The target is a WbqC family protein from Fulvivirga.

Target sequence: MKSSESDTLLIDLHYLPGIEYIVNIRQFDCIILEVNEYFVKQTFRNRCYILGANGILPLYVPVLGGRRKVIMKDLQIDHDQKWLNNHWRAIQSAYGKAPFYEFYIDYFEKAFHTREKYLVDLNFKLLTLCLDLLGLKKKVVFTEKYEKCPDSSWSDFRSLIHPKTAFANRTFYQPSPYPQLFGKDFVPALSILDLLLCEGPNSNTIVSNSTLAL

Starting minibinder sequence: MSARERRRRETLEILREIREDFLRSENELDRETRYEILEGVRELFARLGDDDPRFLRRLEGLRSYVRSKDFRSELFKEFMVKLVEKMIEHAERQ

In silico complex, binder last:
């Protein structure tokens, strides 16, 4: 399939999406978010990675009924767990000294304080914020129903970006290093939050440079 | 006046001019304003001391925004004004 002939990406909706996710969104004019699929546990749908003093730290949004067949748009966040406080403390600890922390953090705090009931609404709000902060203008729509075999002209990336498999050679992503707060070696494929807080307005350039050269 | 104090004063003057240029602009910088800000940014790089990686990173971010032809955001004017204001606060303490 020739991706240059398709302006439309079909992809699952991730929590605080990774740099790889954003790199791939950048390649397309129209983004269709799959919200009518069943939730898949142990994926980026409710997990992201940040970098703290002790290395890579997963942040996990707990969900109600995630062990059952629940359609993503119906999946509720388990607010009885203190996940929001835990994520916030982890982000503050990891990025409090980042060059752009104080400029971005209020936008993210505001987005989290709406306390969305549904995971899709949280993920979409955070994605929209990230795209706006990166200056990436995309037409973003939701699926209306689940299609196992969608329009063949679309690039179908559903479940392709996955934490259990290596990122190499699966998408357009090829990491472009940038200074991070911790560790001596660059850690690729983290949440876009790592890039925004470390690089600020230069983040769009890093996303652009993180495209596989062919 | 010492070389350090002169450099600090000049840095503040440049940053304040850049701040006013953003404040007078909408979400898009016209060509002349963009050129003036980039000239100011070049002068700021020339005046950097060795000891401020956070200021350097912020200055690099400012340059990247002003150079970008396709990089625009509804939130970014407010962000850029805040960024320059924090750079001013930093320079005032030096």
């Amino acid at each position: 399939m020739k991706s240059s002939e398709s302006d439309t990406l079909l992809i699952d909706l991730h929590y605080l999406p990774g740099i790889e996710y954003i790199v791939n969104i950048r390649q397309f004019d129209c983004i269709i978010l799959e919200v009518n699929e069943y939730f898949v546990k142990q994926t980026f749908r409710n997990r992201c990675y940040i970098l703290g003093a002790n290395g890579i730290l997963p942040l996990y949004v707990p969900v109600l009924g995630g062990r059952r067949k629940v359609i993503m748009k119906d999946l509720q966040i388990d607010h009885d767990q203190k996940w929001l406080n835990n994520h916030w403390r982890a982000i503050q600890s990891a990025y409090g000294k980042a060059p752009f922390y104080e400029f971005y953090i209020d936008y993210f705090e505001k987005a989290f304080h709406t306390r969305e009931k549904y995971l899709v609404d949280l993920n979409f709000k955070l994605l929209t914020l990230c795209l706006d902060l990166l200056g990436l203008k995309k037409k973003v729509v939701f699926t209306e129903k689940y299609e196992k075999c969608p329009d063949s002209s679309w690039s179908d990336f559903r479940s392709l970006i996955h934490p259990k498999t290596a990122f190499a050679n699966r998408t357009f992503y090829q990491p472009s290093p940038y200074p991070q707060l911790f560790g001596k070696d660059f850690v690729p494929a983290l949440s876009i939050l790592d890039l925004l807080l470390c690089e600020g307005p230069n983040s769009n350039t890093i996303v652009s440079n993180s495209t596989l050269a062919l | 006046m010492s070389a350090r104090e002169r450099r600090r004063r000049e840095t503040l003057e440049i940053l304040r001019e850049i701040r006013e240029d953003f404040l007078r602009s909408e979400n898009e910088l016209d060509r002349e304003t963009r050129y003036e800000i980039l000239e100011g940014v070049r002068e700021l790089f020339a005046r950097l001391g060795d000891d401020d990686p956070r200021f350097l990173r912020r200055l690099e971010g400012l340059r990247s925004y002003v150079r970008s032809k396709d990089f625009r955001s509804e939130l970014f004017k407010e962000f850029m004004v805040k960024l320059v204001e924090k750079m001013i606060e930093h320079a005032e303490r030096q």

No experiment stands behind these structures or binding outcomes; all are computed predictions.

The first mutant combines Lys69Tyr, in the binder's loop between helices 3 and 4, with Lys82Arg in helix 4. Lys69 has no steady partner, while Lys82 rests against the target's Phe103. This binder is predicted to underperform the starting design, our baseline, by a wide margin. It cannot be placed reliably on the target, so no contacts explain the loss.

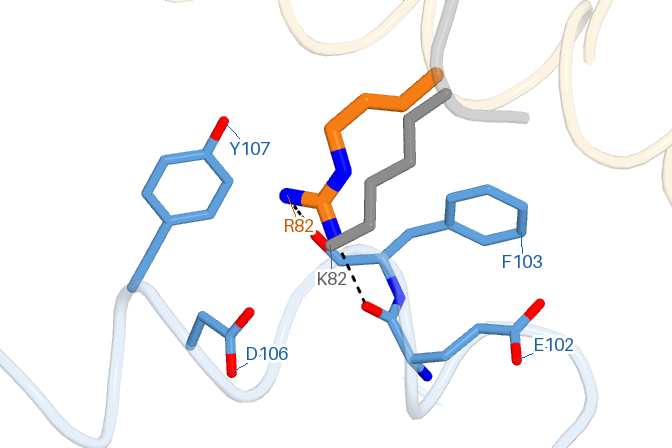
Lys82Arg beside target Glu102, Phe103, Asp106 and Tyr107, with the old side chain gray, the new one orange and target residues blue. Here and below, any dashes link polar atoms that lie close in one sampled model; the text counts only contacts that most of the models share.

Next, Lys82Arg, again at the contact with target Phe103, is paired with Glu60Arg, which reverses the charge of a helix 3 residue that has no lasting contact. Seemingly, this mutant's predicted affinity is lower than the baseline's. Its binding mode is uncertain, and the two mutations' effects cannot be separated.

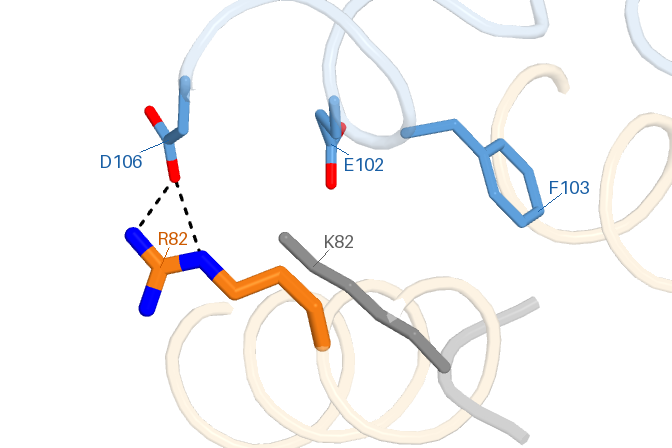
Lys82Arg with target Glu102, Phe103 and Asp106.

Lys69Tyr now comes alone, replacing the unengaged loop lysine with an aromatic ring. The computed call is that binding is down. No trustworthy complex shows why, but the tyrosine by itself does not help the starting design.

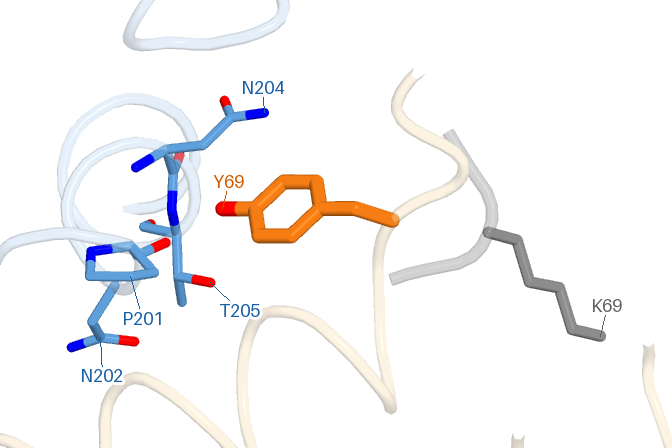
Lys69Tyr, superimposed on the earlier design's pose, near target Pro201, Asn202, Asn204 and Thr205.

Glu60Arg also gets a turn alone, at its partnerless site in helix 3. Carrying it, the binder forms a modelled interaction far weaker than the baseline's, with no well-defined placement. Helix 3 is already rich in arginine, so perhaps the glutamate helps balance its charge.

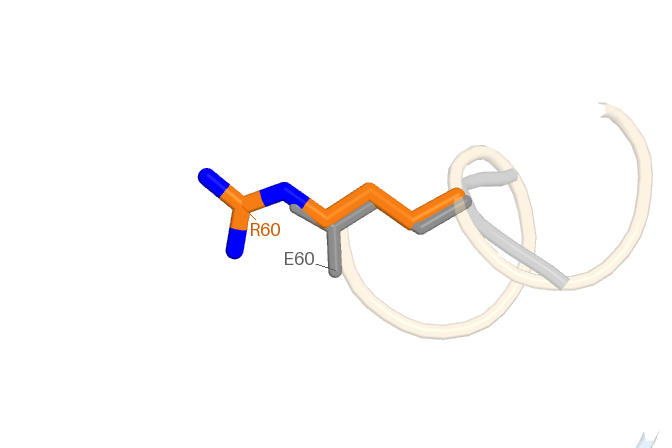
Glu60Arg, superimposed on the earlier design's pose, with no target residue close enough to draw.

Met80Ala trims a helix 4 side chain that only grazes target Pro201. The binder with Met80Ala is expected to underperform the baseline. No convincing pose emerges; possibly the methionine supports the binder's own packing.

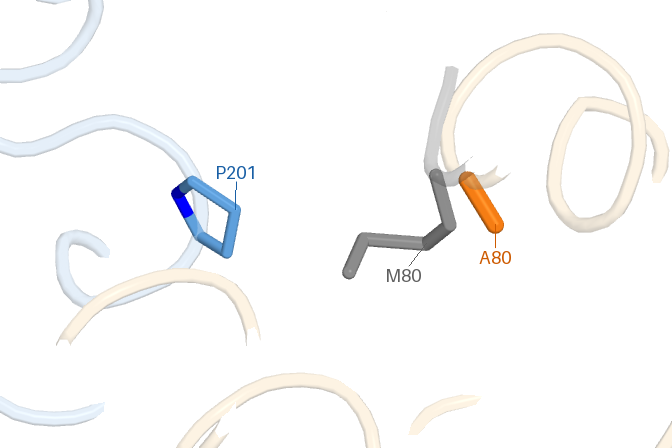
Met80Ala beside target Pro201.

Met80Phe and Lys82Tyr put two rings on helix 4, where the methionine brushes target Pro201 and the lysine lies on target Phe103. Predicted affinity appears lower than the baseline's. The docking is too uncertain to say which ring is poorly accommodated.

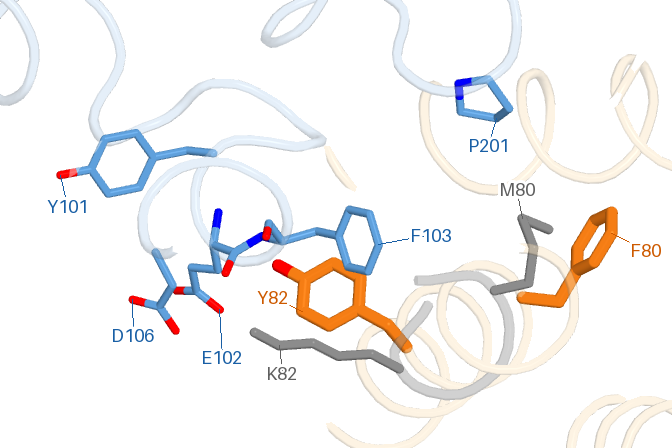
Lys82Tyr and Met80Phe with target Tyr101, Glu102, Phe103, Asp106 and Pro201.

Arg72Lys changes a loop residue that just reaches target Gly135 and Lys137, while Lys82His shortens the side chain on target Phe103. The prediction for the pair is that binding is down. Again there is no dependable geometry to interpret, and the starting design remains the baseline.

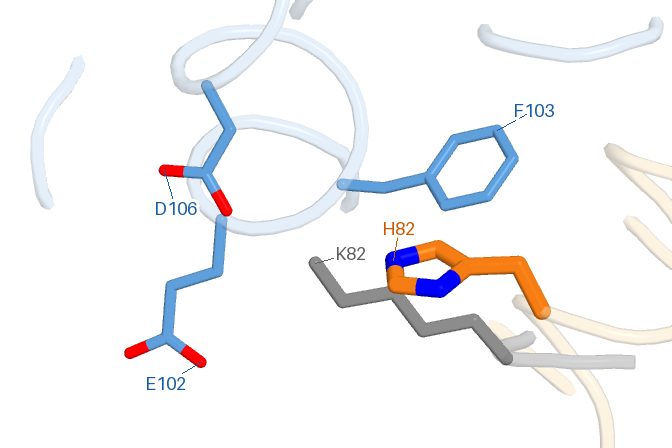
Lys82His with target Glu102, Phe103 and Asp106.

Arg58Trp, in helix 3, comes together with Lys69Tyr at the unengaged loop position. Arg58 hydrogen-bonds to the backbone of the target's Pro99, lies against its Phe100 and Phe103, and forms a salt bridge with its Glu102. Carrying both mutations, the binder forms a predicted interaction stronger than the baseline's, and becomes the new baseline.

Trp58 gives up the salt bridge but keeps the backbone bond and both phenylalanine contacts, while Tyr69 finds no steady partner. Binder Phe71 leaves target Pro201 and Asn204, and binder Ser73 loses its bond to the backbone of target Asp132. Since Lys69Tyr alone was unfavorable, the tryptophan is the likely source of the gain, its broad indole presumably suiting this aromatic patch better than arginine does.

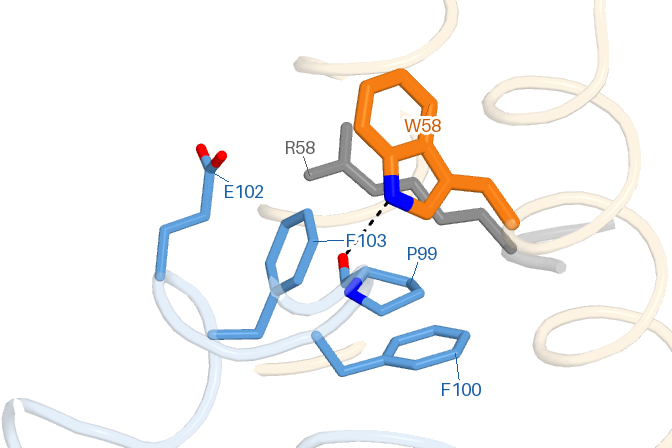
Arg58Trp with target Pro99, Phe100, Glu102 and Phe103.

Arg57Asn and Tyr65Leu both fall in helix 3. Arg57 touches the target's Pro99 and Pro179, hydrogen-bonds to its Cys198 backbone and pairs with its Glu199; Tyr65 skims target Pro201. This binder is predicted to fall far short of the baseline. It has no reliable pose, but a short, neutral asparagine could hardly reproduce the arginine's network. The leucine may contribute too.

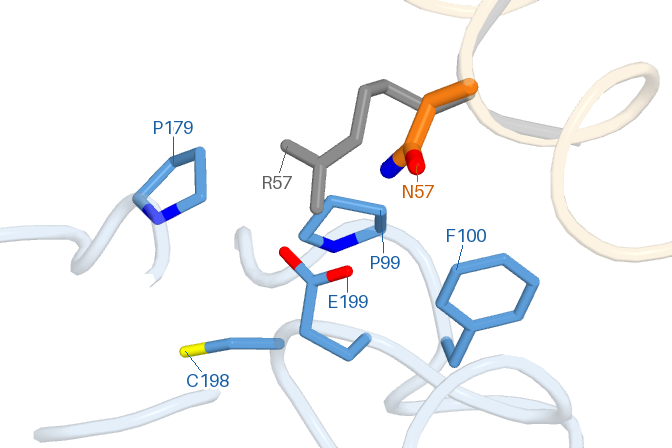
Arg57Asn, superimposed on the earlier design's pose, with target Pro99, Phe100, Pro179, Cys198 and Glu199.

Leu75Ala and Phe76Trp redistribute bulk in helix 4. Leu75 contacts target Tyr107, Asp132 and Leu133, with a backbone hydrogen bond to that tyrosine, and Phe76 sits on target Leu133 and Gly135. Seemingly, computed affinity is about the same as the baseline's, and neither mutation is kept. Ala75 retains only packing against Tyr107, and Trp76 makes no steady contact. That so much packing can go suggests these two hydrophobic side chains contribute little.

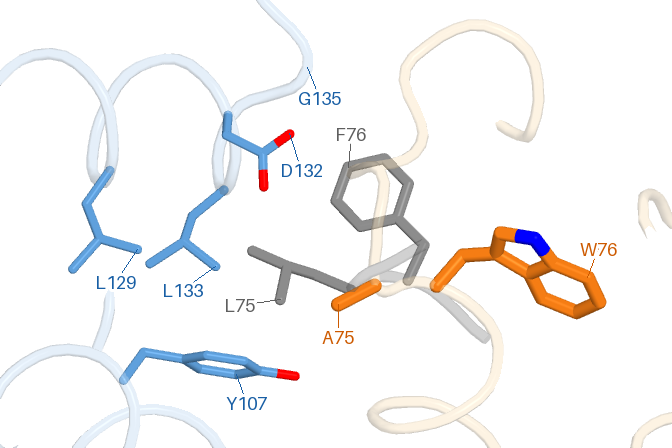
Leu75Ala and Phe76Trp with target Tyr107, Leu129, Asp132, Leu133 and Gly135.

Ser64Gly strips the side chain from a helix 3 residue that touches and hydrogen-bonds to target Asn202. Here the modelled call is that binding is flat, so the serine stays. Gly64 only brushes target Pro201, Asn202 and Thr205, while binder Met80 settles onto Pro201. Either the hydrogen bond is worth little or the new packing offsets its loss.

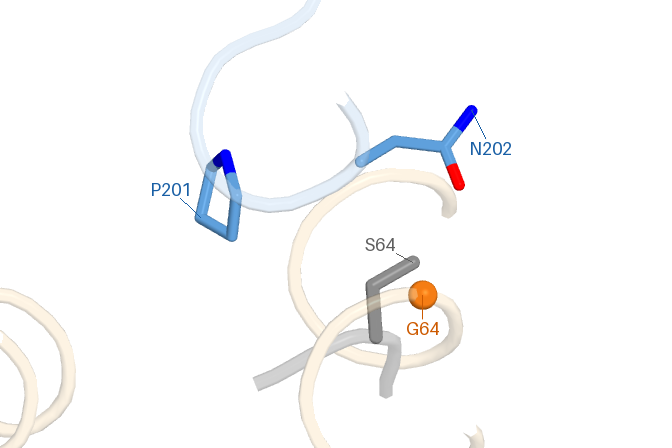
Ser64Gly with target Pro201 and Asn202.

Tyr65Phe removes the hydroxyl from the helix 3 ring skimming target Pro201, and Phe79Leu shrinks a helix 4 residue lying against target Phe103, Tyr104 and Pro201. With these mutations, the binder forms an interaction computed to be stronger than the baseline's, and both are carried forward.

Phe65 now packs against Pro201, and Leu79 against target Tyr104 and Tyr107. Binder Lys82 gains a hydrogen bond to the backbone of target Phe103, while binder Arg57 slips off target Pro179. The two new side chains may share this nonpolar surface more comfortably, though neither can be credited alone.

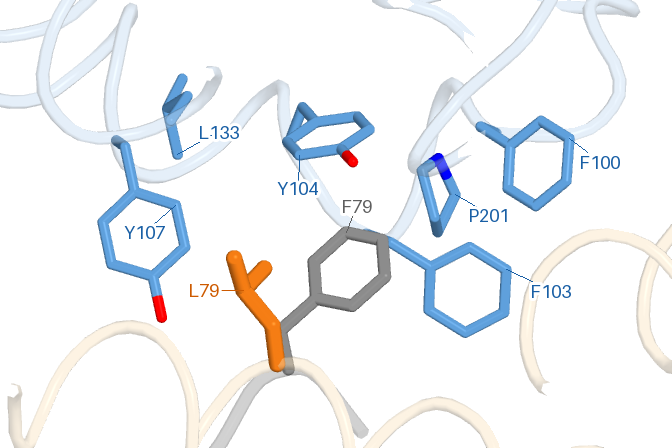
Phe79Leu with target Phe100, Phe103, Tyr104, Tyr107, Leu133 and Pro201.

Lys82Trp replaces the helix 4 lysine that now both leans on target Phe103 and bonds to its backbone. The binder with Lys82Trp underperforms the baseline in the prediction. The indole lies against target Glu102 and Phe103 without that hydrogen bond. A flexible, positive side chain may simply fit better beside the glutamate.

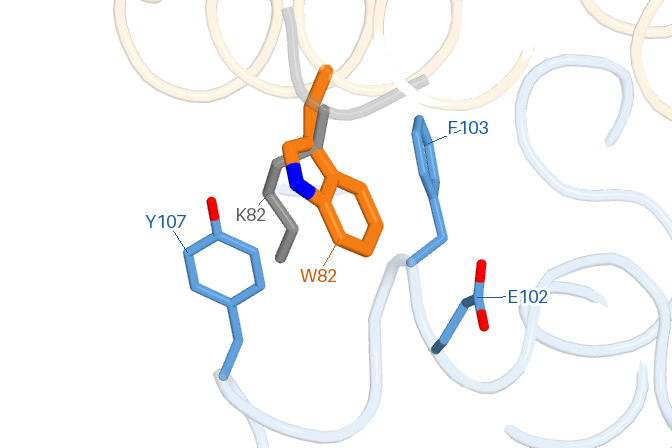
Lys82Trp with target Glu102, Phe103 and Tyr107.

Phe76His puts a smaller, polar ring at the helix 4 position resting on target Leu133 and Gly135. Predicted affinity appears far higher than the baseline's, and this mutant takes its place.

His76 trades that packing for a hydrogen bond to the backbone of target Asp132, and binder Tyr69 now bonds to the backbone of target Leu133. Binder Leu75 loses touch with Asp132, and binder Lys82 lets go of target Phe103. This stretch of the target probably offers exposed backbone groups, which an imidazole can satisfy and a phenyl ring cannot.

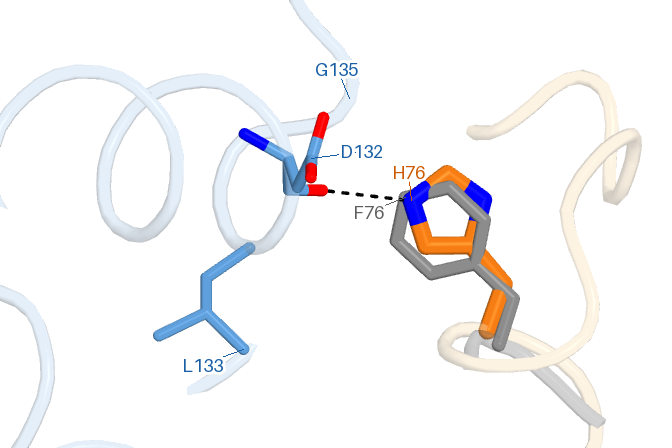
Phe76His with target Asp132, Leu133 and Gly135.

Trp58Arg restores the original helix 3 residue where the indole covers target Phe100 and Phe103 and the residue bonds to the backbone of target Pro99. The computed call is that binding is sharply down. Arg58 recovers only the salt bridge with target Glu102. Binder Arg54 and Arg57 both come off Pro99, and Arg54 loses its bond to the backbone of target Lys97, although binder Leu75 regains target Asp132. This reversal isolates the tryptophan's value and suggests that it seats the neighboring arginines as well.

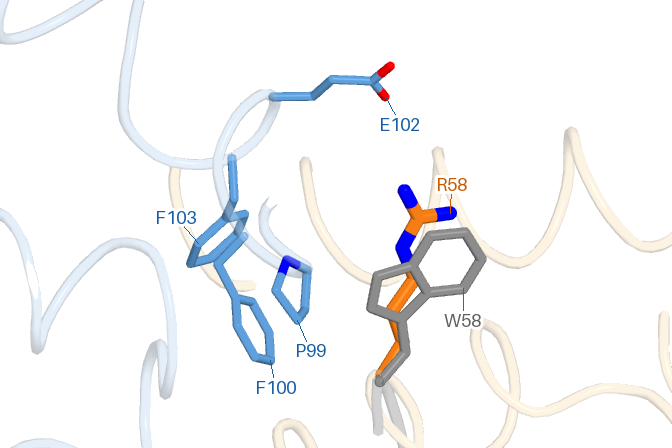
Trp58Arg with target Pro99, Phe100, Glu102 and Phe103.

Arg57Ile and Ser64Asp make helix 3 less positive. Arg57 currently engages target Pro99, the Cys198 backbone and Glu199, while Ser64 bonds to target Asn202. Carrying the pair, the binder forms a modelled interaction much weaker than the baseline's.

Ile57 packs against target Pro99 and Phe100 but makes neither polar link, and Asp64 scarcely reaches Asn202. Renewed packing by binder Leu75 and Lys82 does not compensate. Because glycine was tolerated at 64, losing the arginine is the likelier cause, though an aspartate could carry its own penalty.

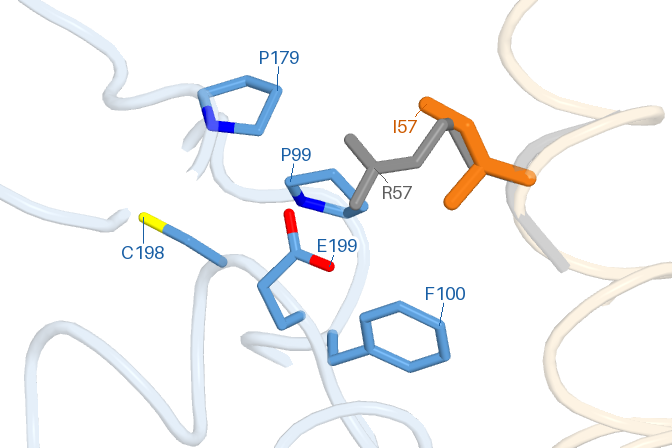
Arg57Ile with target Pro99, Phe100, Pro179, Cys198 and Glu199.

Ser68Phe adds a large ring at the end of helix 3, where the serine grazes target Asn204 and Thr205. The binder with Ser68Phe is predicted to outbind the baseline, and the mutation is kept.

Phe68 still only grazes the same two residues, and the new contacts appear elsewhere. Binder Tyr69 packs against target Leu133 and bonds to the backbone of target Leu134, and binder His76 adds a hydrogen bond to target Asp132. The effect therefore looks indirect, perhaps through the way the ring positions the adjoining loop.

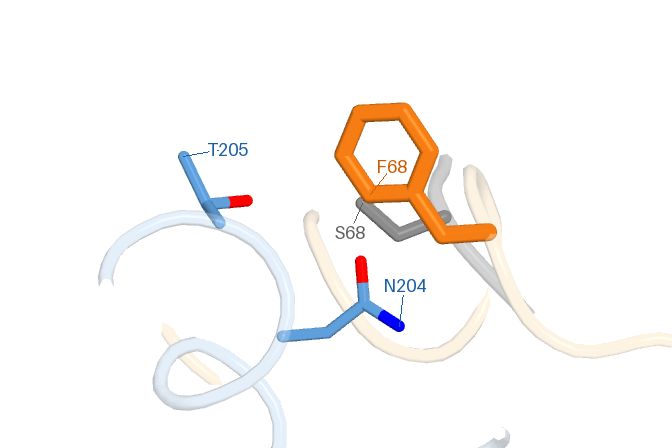
Ser68Phe with target Asn204 and Thr205.

Glu60Arg is tried on this baseline, where the helix 3 glutamate still has no steady partner. Seemingly, the mutant's predicted affinity is lower, so the glutamate stays. Arg60 makes only glancing contact with target Asn202, and binder Leu75 returns to target Asp132. These contacts do not explain the drop, which again could reflect charge balance within the binder.

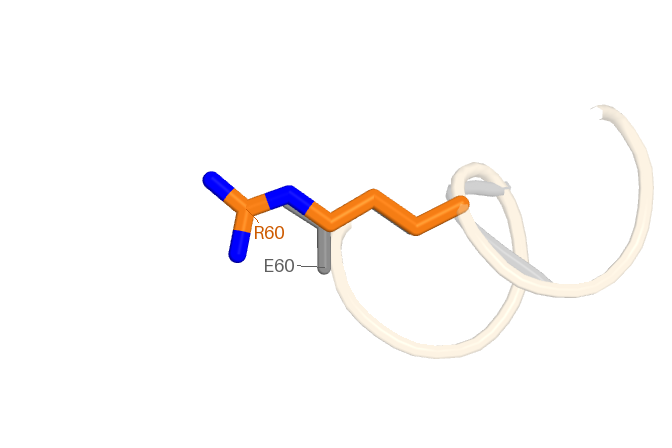
Glu60Arg, with no target residue near enough to be shown.

The best design overall carries Arg58Trp, Tyr65Phe, Ser68Phe, Lys69Tyr, Phe76His and Phe79Leu. It is predicted to bind far better than the starting design, and its interface is modelled with confidence.

Final sequence: MSARERRRRETLEILREIREDFLRSENELDRETRYEILEGVRELFARLGDDDPRFLRWLEGLRSFVRFYDFRSELHKELMVKLVEKMIEHAERQ

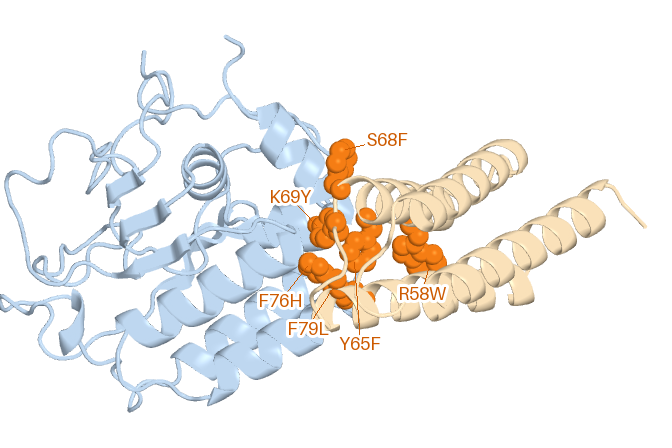
The final complex, with the target pale blue, the binder pale orange and side chains that differ from the start as orange spheres.

What the predictions favor most clearly is a large aromatic at binder position 58, where tryptophan covers the target's Phe100 and Phe103, and a polar ring at 76, where histidine hydrogen-bonds to the target's Asp132. Beside the tryptophan, they favor keeping a long, positive Arg57 to reach target Cys198 and Glu199, although it was only ever changed alongside another residue. Binder Tyr69 is unhelpful alone in the starting design but comes to bond with the backbone of target Leu133 and Leu134 once His76 and Phe68 are present. Between these sites, binder Phe65 and Leu79 are favored as a pair, supplying nonpolar packing against target Pro201, Tyr104 and Tyr107.

Binder positions 64 and 75 appear to tolerate smaller residues. The predictions argue against trading Trp58 for a salt-bridging arginine, replacing Lys82 with tryptophan, or trimming Met80 to alanine. They also disfavor arginine in place of Glu60, so a residue with no steady target contact is not necessarily free to change.